How can a nanobody grip a surface where small and greasy side chains lie among charged ones? It must cover the nonpolar patches while leaving the polar groups with partners or access to water. That is the problem at this site, which spans strands, a loop and a helix of a UBC core domain-containing protein from Mycosphaerellaceae.

Target, possibly one domain of the full protein: MAQQRLTKELHDIESNPPKGISAAVMDEDVFEWLAKIEGAPGGQNYDLSLHMPKDYPSSPPKIGLVTKVKHSKVDANGAIDLEVLTKEGWRQSGTVRDVLEEIRDMLRG

Starting nanobody: EVQLVESGGGVVQPGGSLRLSCVASRITSNFSSMAWYRQTPGNQRDWLATIFGNGNEMYADSVKGRFTVSRDNAKNTVYLQMNSLRPEDTALYYCRDNGRGYWGQGTLVTVSS

Predicted complex (target, then binder):
Amino acid sequence: MAQQRLTKELHDIESNPPKGISAAVMDEDVFEWLAKIEGAPGGQNYDLSLHMPKDYPSSPPKIGLVTKVKHSKVDANGAIDLEVLTKEGWRQSGTVRDVLEEIRDMLRG
Amino acid sequence: EVQLVESGGGVVQPGGSLRLSCVASRITSNFSSMAWYRQTPGNQRDWLATIFGNGNEMYADSVKGRFTVSRDNAKNTVYLQMNSLRPEDTALYYCRDNGRGYWGQGTLVTVSS
């Protein structure tokens, strides 16, 4: 279930990518992804690592910034302070695409 | 069925350069990401670089600034340009079609005086 869902989500992102967002699997299974978020023109780009729980979509993806940034919602280890990434704020109808778009919007501003 | 064939490996002195190629046996979608890995004996494969479907690139810290991934979709080929090579870059290098999960057979790079 989780693997089939994540395979479909990845295919949808690859075939119809959100503006400024790229995603790909990092490893041999679909639970480890890499993503890149483009910043504003002339600005910084952001690399992310994603770790999907085995019970996805029951639990939210675990997403962290690999790129070091100074941002009020990002800690020194790259952890992102967004409610959508918490158990309480996550809904099973959510997608990795939606979360990545929310992170992009947070980073842009 | 997709087969990936890596080439361009060889023996090079420290500080040298090599360009690896990875050719797919049939057309890979412009949207599929491709990645490069390397492996030394007794160790797991290390991720090096990914080129995304839209042409964005991502690199492991160990190769940033020295390696460049690129693709030529007309030739179904992904390249890895390796500059400023070091003895620790000695490894078997693999490409991977991340969308389909295929691996190549590898090409050996030896960096030695």
């Amino acid at each position: 279930m989780a693997q089939q869902r994540l395979t479909k989500e990845l295919h949808d992102i690859e075939s119809n990518p959100p503006k400024g967002i790229s995603a790909a699997v990092m490893d041999e299974d679909v639970f480890e992804w890499l993503a890149k978020i483009e910043g504003a023109p002339g600005g910084q780009n952001y690399d992310l690592s994603l770790h999907m729980p085995k019970d996805y979509p029951s639990s939210p993806p675990k997403i962290g910034l690999v790129t070091k940034v100074k941002h009020s919602k990002v800690d020194a280890n790259g952890a992102i302070d967004l409610e959508v990434l918490t158990k309480e704020g996550w809904r099973q109808s959510g997608t990795v695409r939606d979360v990545l778009e929310e992170i992009r919007d947070m980073l842009r501003g | 069925e997709v087969q990936l064939v890596e080439s361009g490996g060889g023996v090079v002195q420290p500080g040298g350069s090599l360009r690896l190629s990875c050719v797919a046996s049939r057309i890979t979608s412009n949207f599929s990401s491709m990645a490069w890995y390397r492996q030394t004996p007794g160790n797991q494969r290390d991720w090096l670089a990914t080129i995304f479907g839209n042409g964005n690139e991502m690199y492991a810290d160990s190769v940033k600034g020295r390696f460049t991934v690129s693709r030529d979709n007309a030739k179904n080929t992904v390249y890895l340009q390796m500059n400023s090579l070091r003895p620790e870059d000695t490894a078997l290098y693999y490409c991977r079609d991340n969308g389909r999960g295929y691996w190549g057979q590898g090409t050996l790079v030896t960096v030695s005086s």

All structures here come from modelling, and every effect on binding is a prediction from scoring those models, not a measurement. Residues are numbered sequentially along each chain, without an antibody numbering scheme. Each mutant is built on and compared with the baseline, the best design so far. All mutations are in the nanobody.

## Mutant 1

Q: What do N54F and N56R do together in CDR2?

A: Predicted affinity falls sharply. In the baseline, both asparagines hydrogen-bond to target S22, and N56 also bonds to target E38 and lies against K36. The mutant cannot be placed reliably, so its contacts are unknown. Either larger side chain may crowd this polar patch.

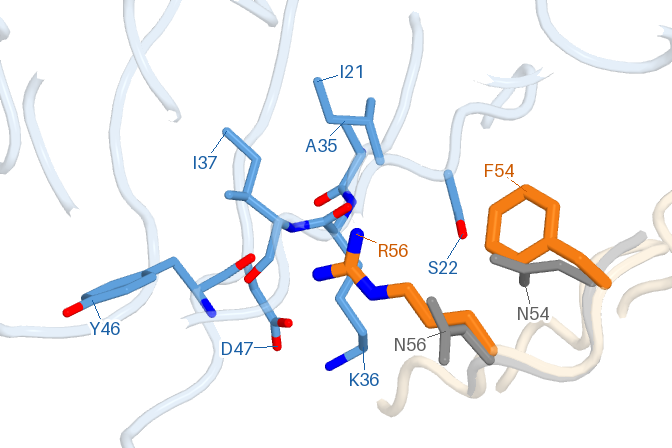
N54F and N56R overlaid on the baseline pose near target S22, K36 and D47, with old side chains gray, new ones orange and target residues blue. Throughout, dashed lines are the polar contacts of just the one model drawn; the text goes by what most predictions agree on, which may be fewer bonds.

## Mutant 2

Q: How does N56Y fare with R96E in CDR3?

A: The pair ranks far lower, with no dependable binding position. Tyrosine puts a ring where a compact amide meets target S22 and E38. R96 rests against target E28, so glutamate there could bring like charges together. Either mutation might be responsible.

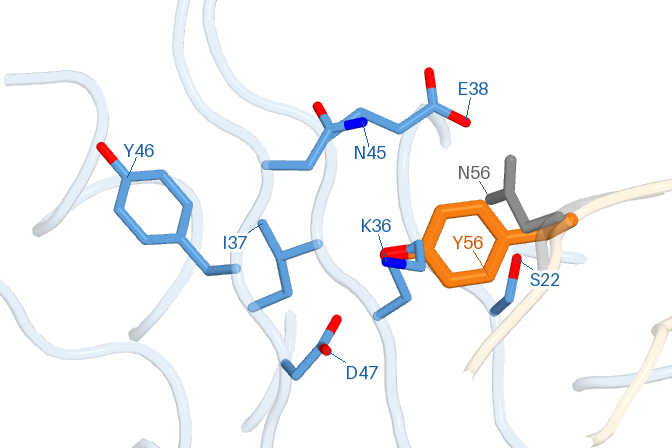
N56Y overlaid on the baseline pose, near target S22, K36 and E38.

## Mutant 3

Q: What follows from F31M in CDR1 plus F52I in CDR2?

A: This mutant is far inferior by the score, and its placement is uncertain. F31 touches target E14 and S15, while F52 covers target S22, A23, A24, L34 and A35. Both replacements remain hydrophobic, which suggests that shape matters in at least one position.

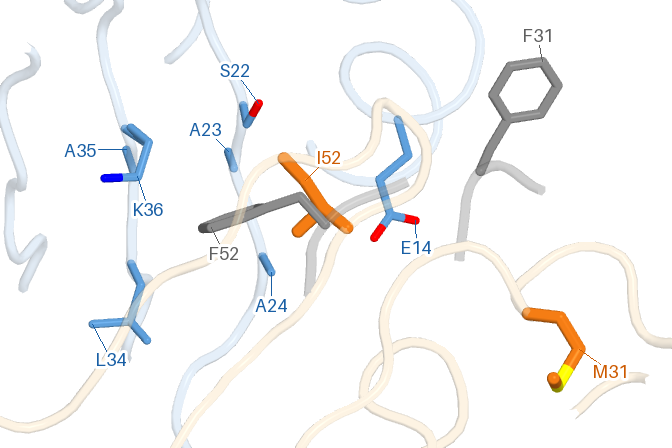
F31M and F52I overlaid on the baseline pose, with target E14, A23, A24 and L34.

## Mutant 4

Q: What is the effect of N56K alone?

A: It ranks much lower, and the model finds no convincing fit. Lysine could in principle pair with target E38, but it is longer than asparagine and would bring positive charge near target K36. Crowding or repulsion may outweigh the attraction.

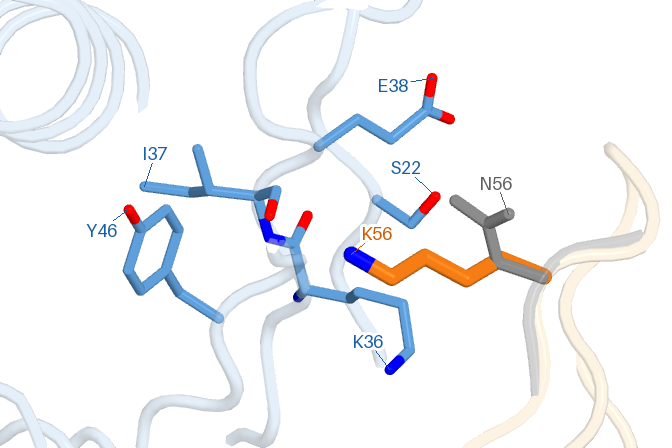
N56K overlaid on the baseline pose, beside target S22, K36 and E38.

## Mutant 5

Q: How does N54Y compare with the baseline?

A: Predicted affinity falls steeply, and the docking becomes unreliable. Tyrosine can form hydrogen bonds, but its hydroxyl sits much farther from the backbone than the asparagine amide. It probably cannot reproduce the short link to target S22.

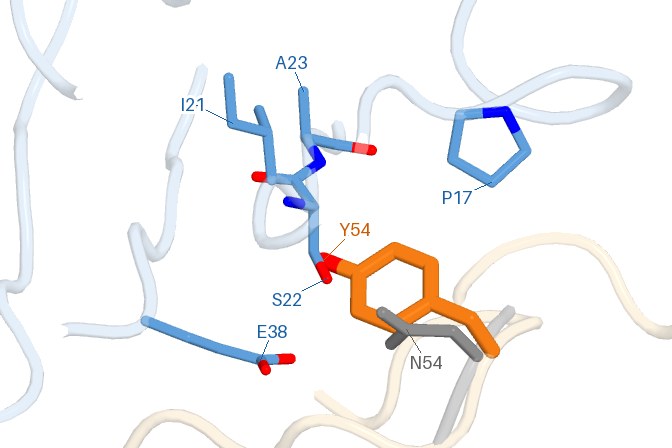
N54Y overlaid on the baseline pose, near target P17, S22 and E38.

## Mutant 6

Q: Where does F31L with E57Y rank?

A: It ranks lower, though by less than the preceding mutants, and lacks a trustworthy pose. Leucine removes the ring beside target E14 and S15. E57 bonds to target K36 through its backbone, which tyrosine also has, so that contact does not explain the decline.

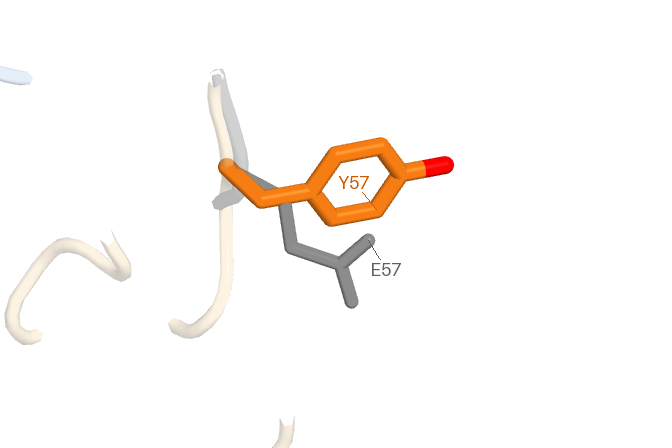
E57Y, with no target residue close enough to be drawn.

## Mutant 7

Q: What happens with S33N in CDR1?

A: The mutant is greatly inferior by the score, with no settled orientation on the target. S33 only grazes target E14 and A24, so there is little contact to lose. The space may be too tight for anything larger.

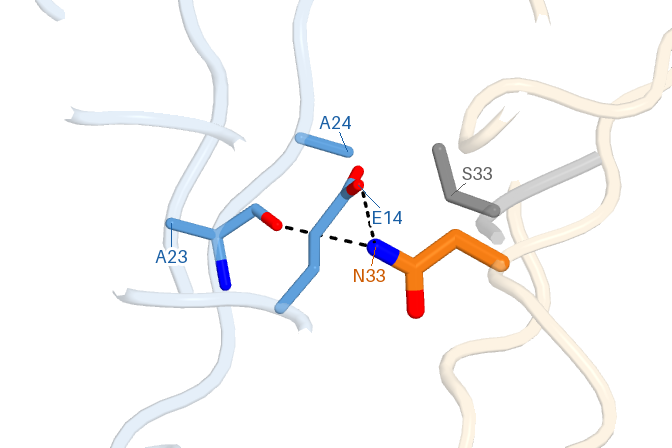
S33N, with target E14, A23 and A24.

## Mutant 8

Q: How do N30D in CDR1 and M58R in CDR2 fare?

A: Together they rank far lower and yield no reliable complex. N30 has no lasting contact with the target, whereas M58 lies across target L34, A35, K36 and D47. Arginine might reach D47, but would put charge near L34 and K36. It is the likelier cause, though not tested alone.

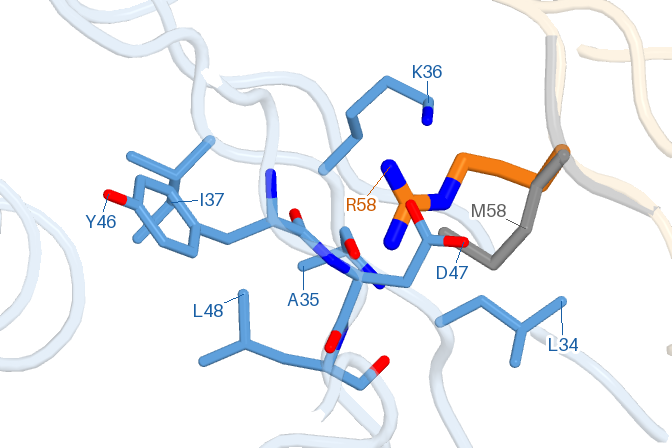
M58R overlaid on the baseline pose, among target L34, K36 and D47.

## Mutant 9

Q: What comes of N54Q with N98F in CDR3?

A: There is a large fall in predicted affinity, and the new contacts cannot be trusted. Glutamine lengthens the amide that reaches target S22. Phenylalanine replaces a residue that touches target V25 and hydrogen-bonds to its backbone. Either could be too big for its place.

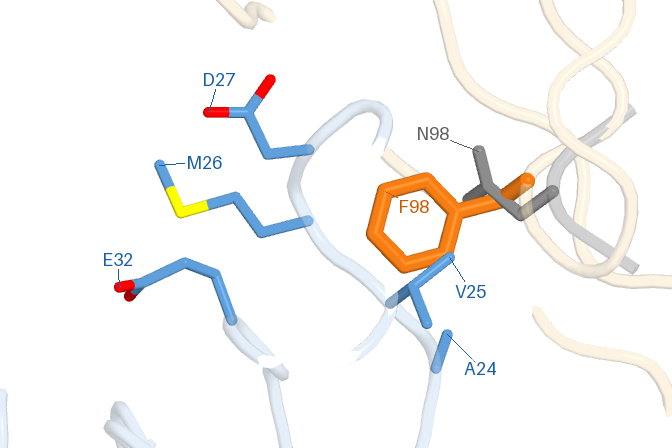
N98F overlaid on the baseline pose, near target A24, V25 and M26.

## Mutant 10

Q: What does combining S33M and F52N do?

A: By the score the result is far inferior, and its binding mode is unresolved. Methionine adds bulk near target E14 and A24, while asparagine puts a small polar group over the largely nonpolar patch that F52 covers. Both are plausible liabilities.

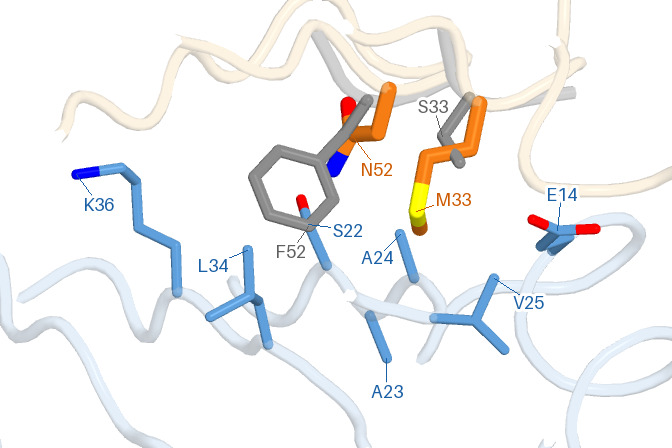
S33M and F52N overlaid on the baseline pose, with target E14, A24 and L34.

## Mutant 11

Q: How does the baseline respond to F52L and E57W?

A: Predicted affinity falls a long way, and no clear arrangement emerges. Leucine offers target S22 through A24 less surface than phenylalanine. Tryptophan could keep the backbone bond to target K36, but its bulk might disturb CDR2. Their effects cannot be separated here.

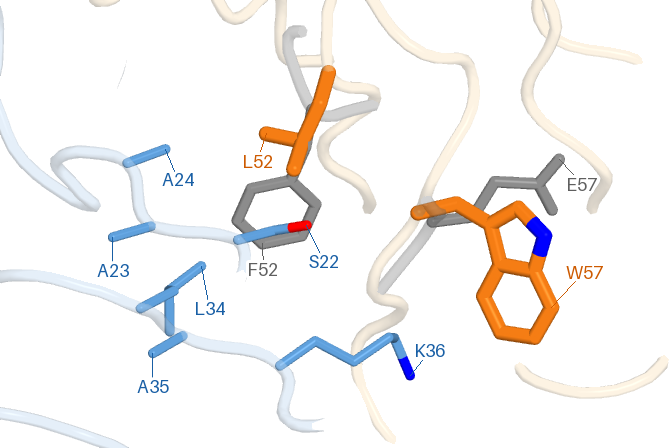
F52L and E57W overlaid on the baseline pose, near target A23, A24 and K36.

## Mutant 12

Q: What about N56Y paired with E57D?

A: This mutant ranks far lower, again without a credible pose. Aspartate keeps the charge and backbone of E57. Suspicion therefore falls on the ring beside target S22, K36 and E38, consistent with the other enlargements of position 56.

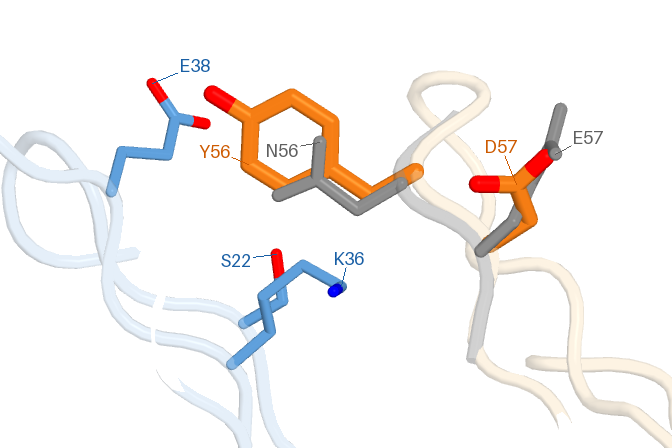
N56Y and E57D overlaid on the baseline pose, with target S22, K36 and E38.

## Mutant 13

Q: How does M58R fare alongside N98V?

A: It is much inferior by the score, and the model cannot seat it with confidence. Arginine again replaces the methionine against target L34, while valine has no polar group to offer the backbone of target V25. Because M58R is present, this says little about valine itself.

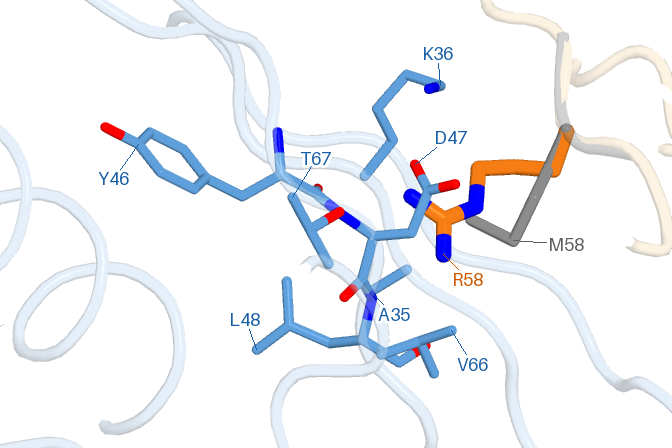
M58R overlaid on the baseline pose, near target K36, D47 and L48.

## Mutant 14

Q: What does N98T do on its own?

A: Predicted affinity rises, and this mutant becomes the baseline. Threonine gives up the hydrogen bond to the backbone of target V25 and only brushes A24 and V25. Elsewhere, F52 loses contact with target L34, and the nanobody's W103 loses its hydrogen bond to target E28. The contacts do not explain the gain, though a compact residue may suit the CDR3 loop.

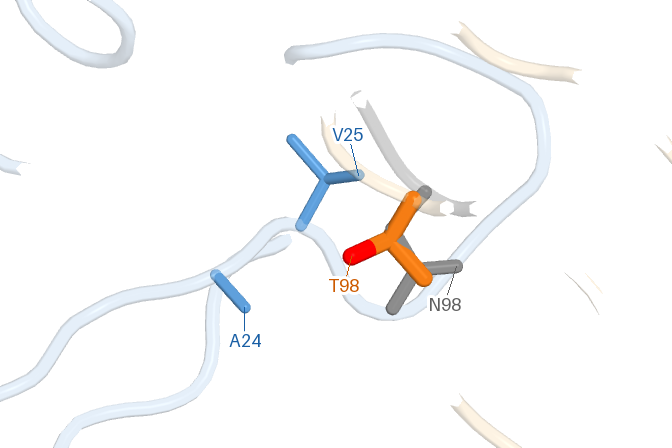
N98T, next to target A24 and V25.

## Mutant 15

Q: With T98 in place, what is the effect of F52L?

A: The mutant ranks far lower and has no well-defined position on the target. In this baseline, F52 covers target S22, A23 and A24. The single mutation suggests that hydrophobicity is not enough, and that this shallow surface suits a broad, flat ring.

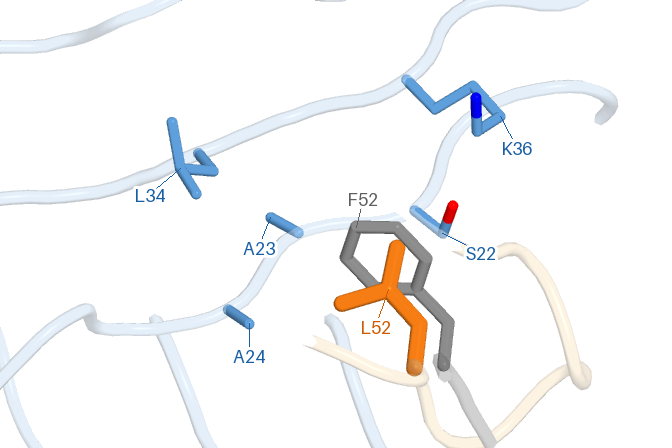
F52L overlaid on the baseline pose, with target S22, A23 and A24.

## Mutant 16

Q: What results from N56G in CDR2 with G99L in CDR3?

A: The pair is superior by the score and is carried forward. Glycine drops the hydrogen bonds to target S22 and E38, keeping only a faint touch on K36. Where G99 merely skims target E14, leucine lies against L10, H11 and E14 on the helix. S33 gains a backbone hydrogen bond to target E14, and F52 regains target L34 and A35. The added nonpolar contact may drive the gain, or glycine may let CDR2 settle, but neither mutation is tested alone.

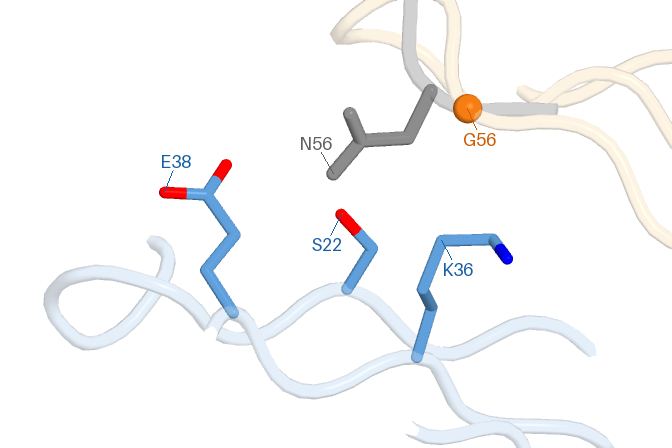
N56G, near target S22, K36 and E38.

## The resulting design

The best design overall carries N56G, N98T and G99L. It ranks far higher than the start, with a moderately confident predicted interface.

Final nanobody: EVQLVESGGGVVQPGGSLRLSCVASRITSNFSSMAWYRQTPGNQRDWLATIFGNGGEMYADSVKGRFTVSRDNAKNTVYLQMNSLRPEDTALYYCRDTLRGYWGQGTLVTVSS

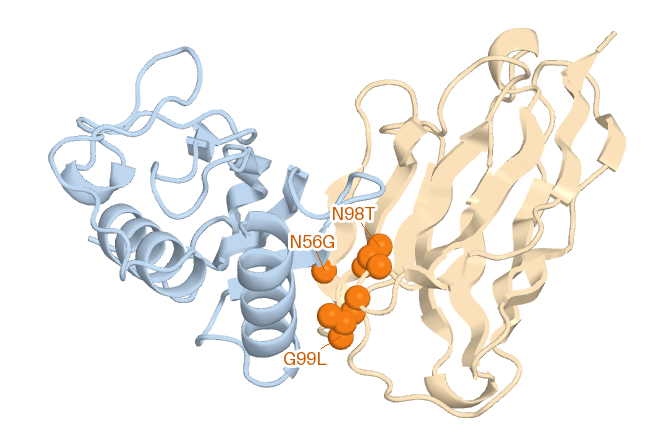
The whole final complex, with the target pale blue, the nanobody pale orange and side chains that differ from the start as orange spheres.

The predictions favor a nonpolar cover over the target's strands: an aromatic ring at nanobody position 52 across S22 to A24 and L34 to K36, flanked by uncharged W47 and M58 against L34. At the target's helix, they favor a small polar S33 bonding to E14 and, with N56G alongside, leucine at 99 against L10, H11 and E14.

Polar links complete the modelled interface. Nanobody N54 bonds to target S22, the backbone of E57 to target K36, and Y37 and R96 to the backbones of target M26 and D27, respectively. Target E28 forms a salt bridge with framework R45 and touches W103, though those two positions are never varied.

Compact residues are favored at 56 and 98, where the starting hydrogen bonds prove dispensable in the models. The predictions argue against enlarging 33, 54 or 56 and against removing the ring at 52. Less firmly, since they appear only in paired mutations, arginine at 58 and glutamate at 96 also look worth avoiding.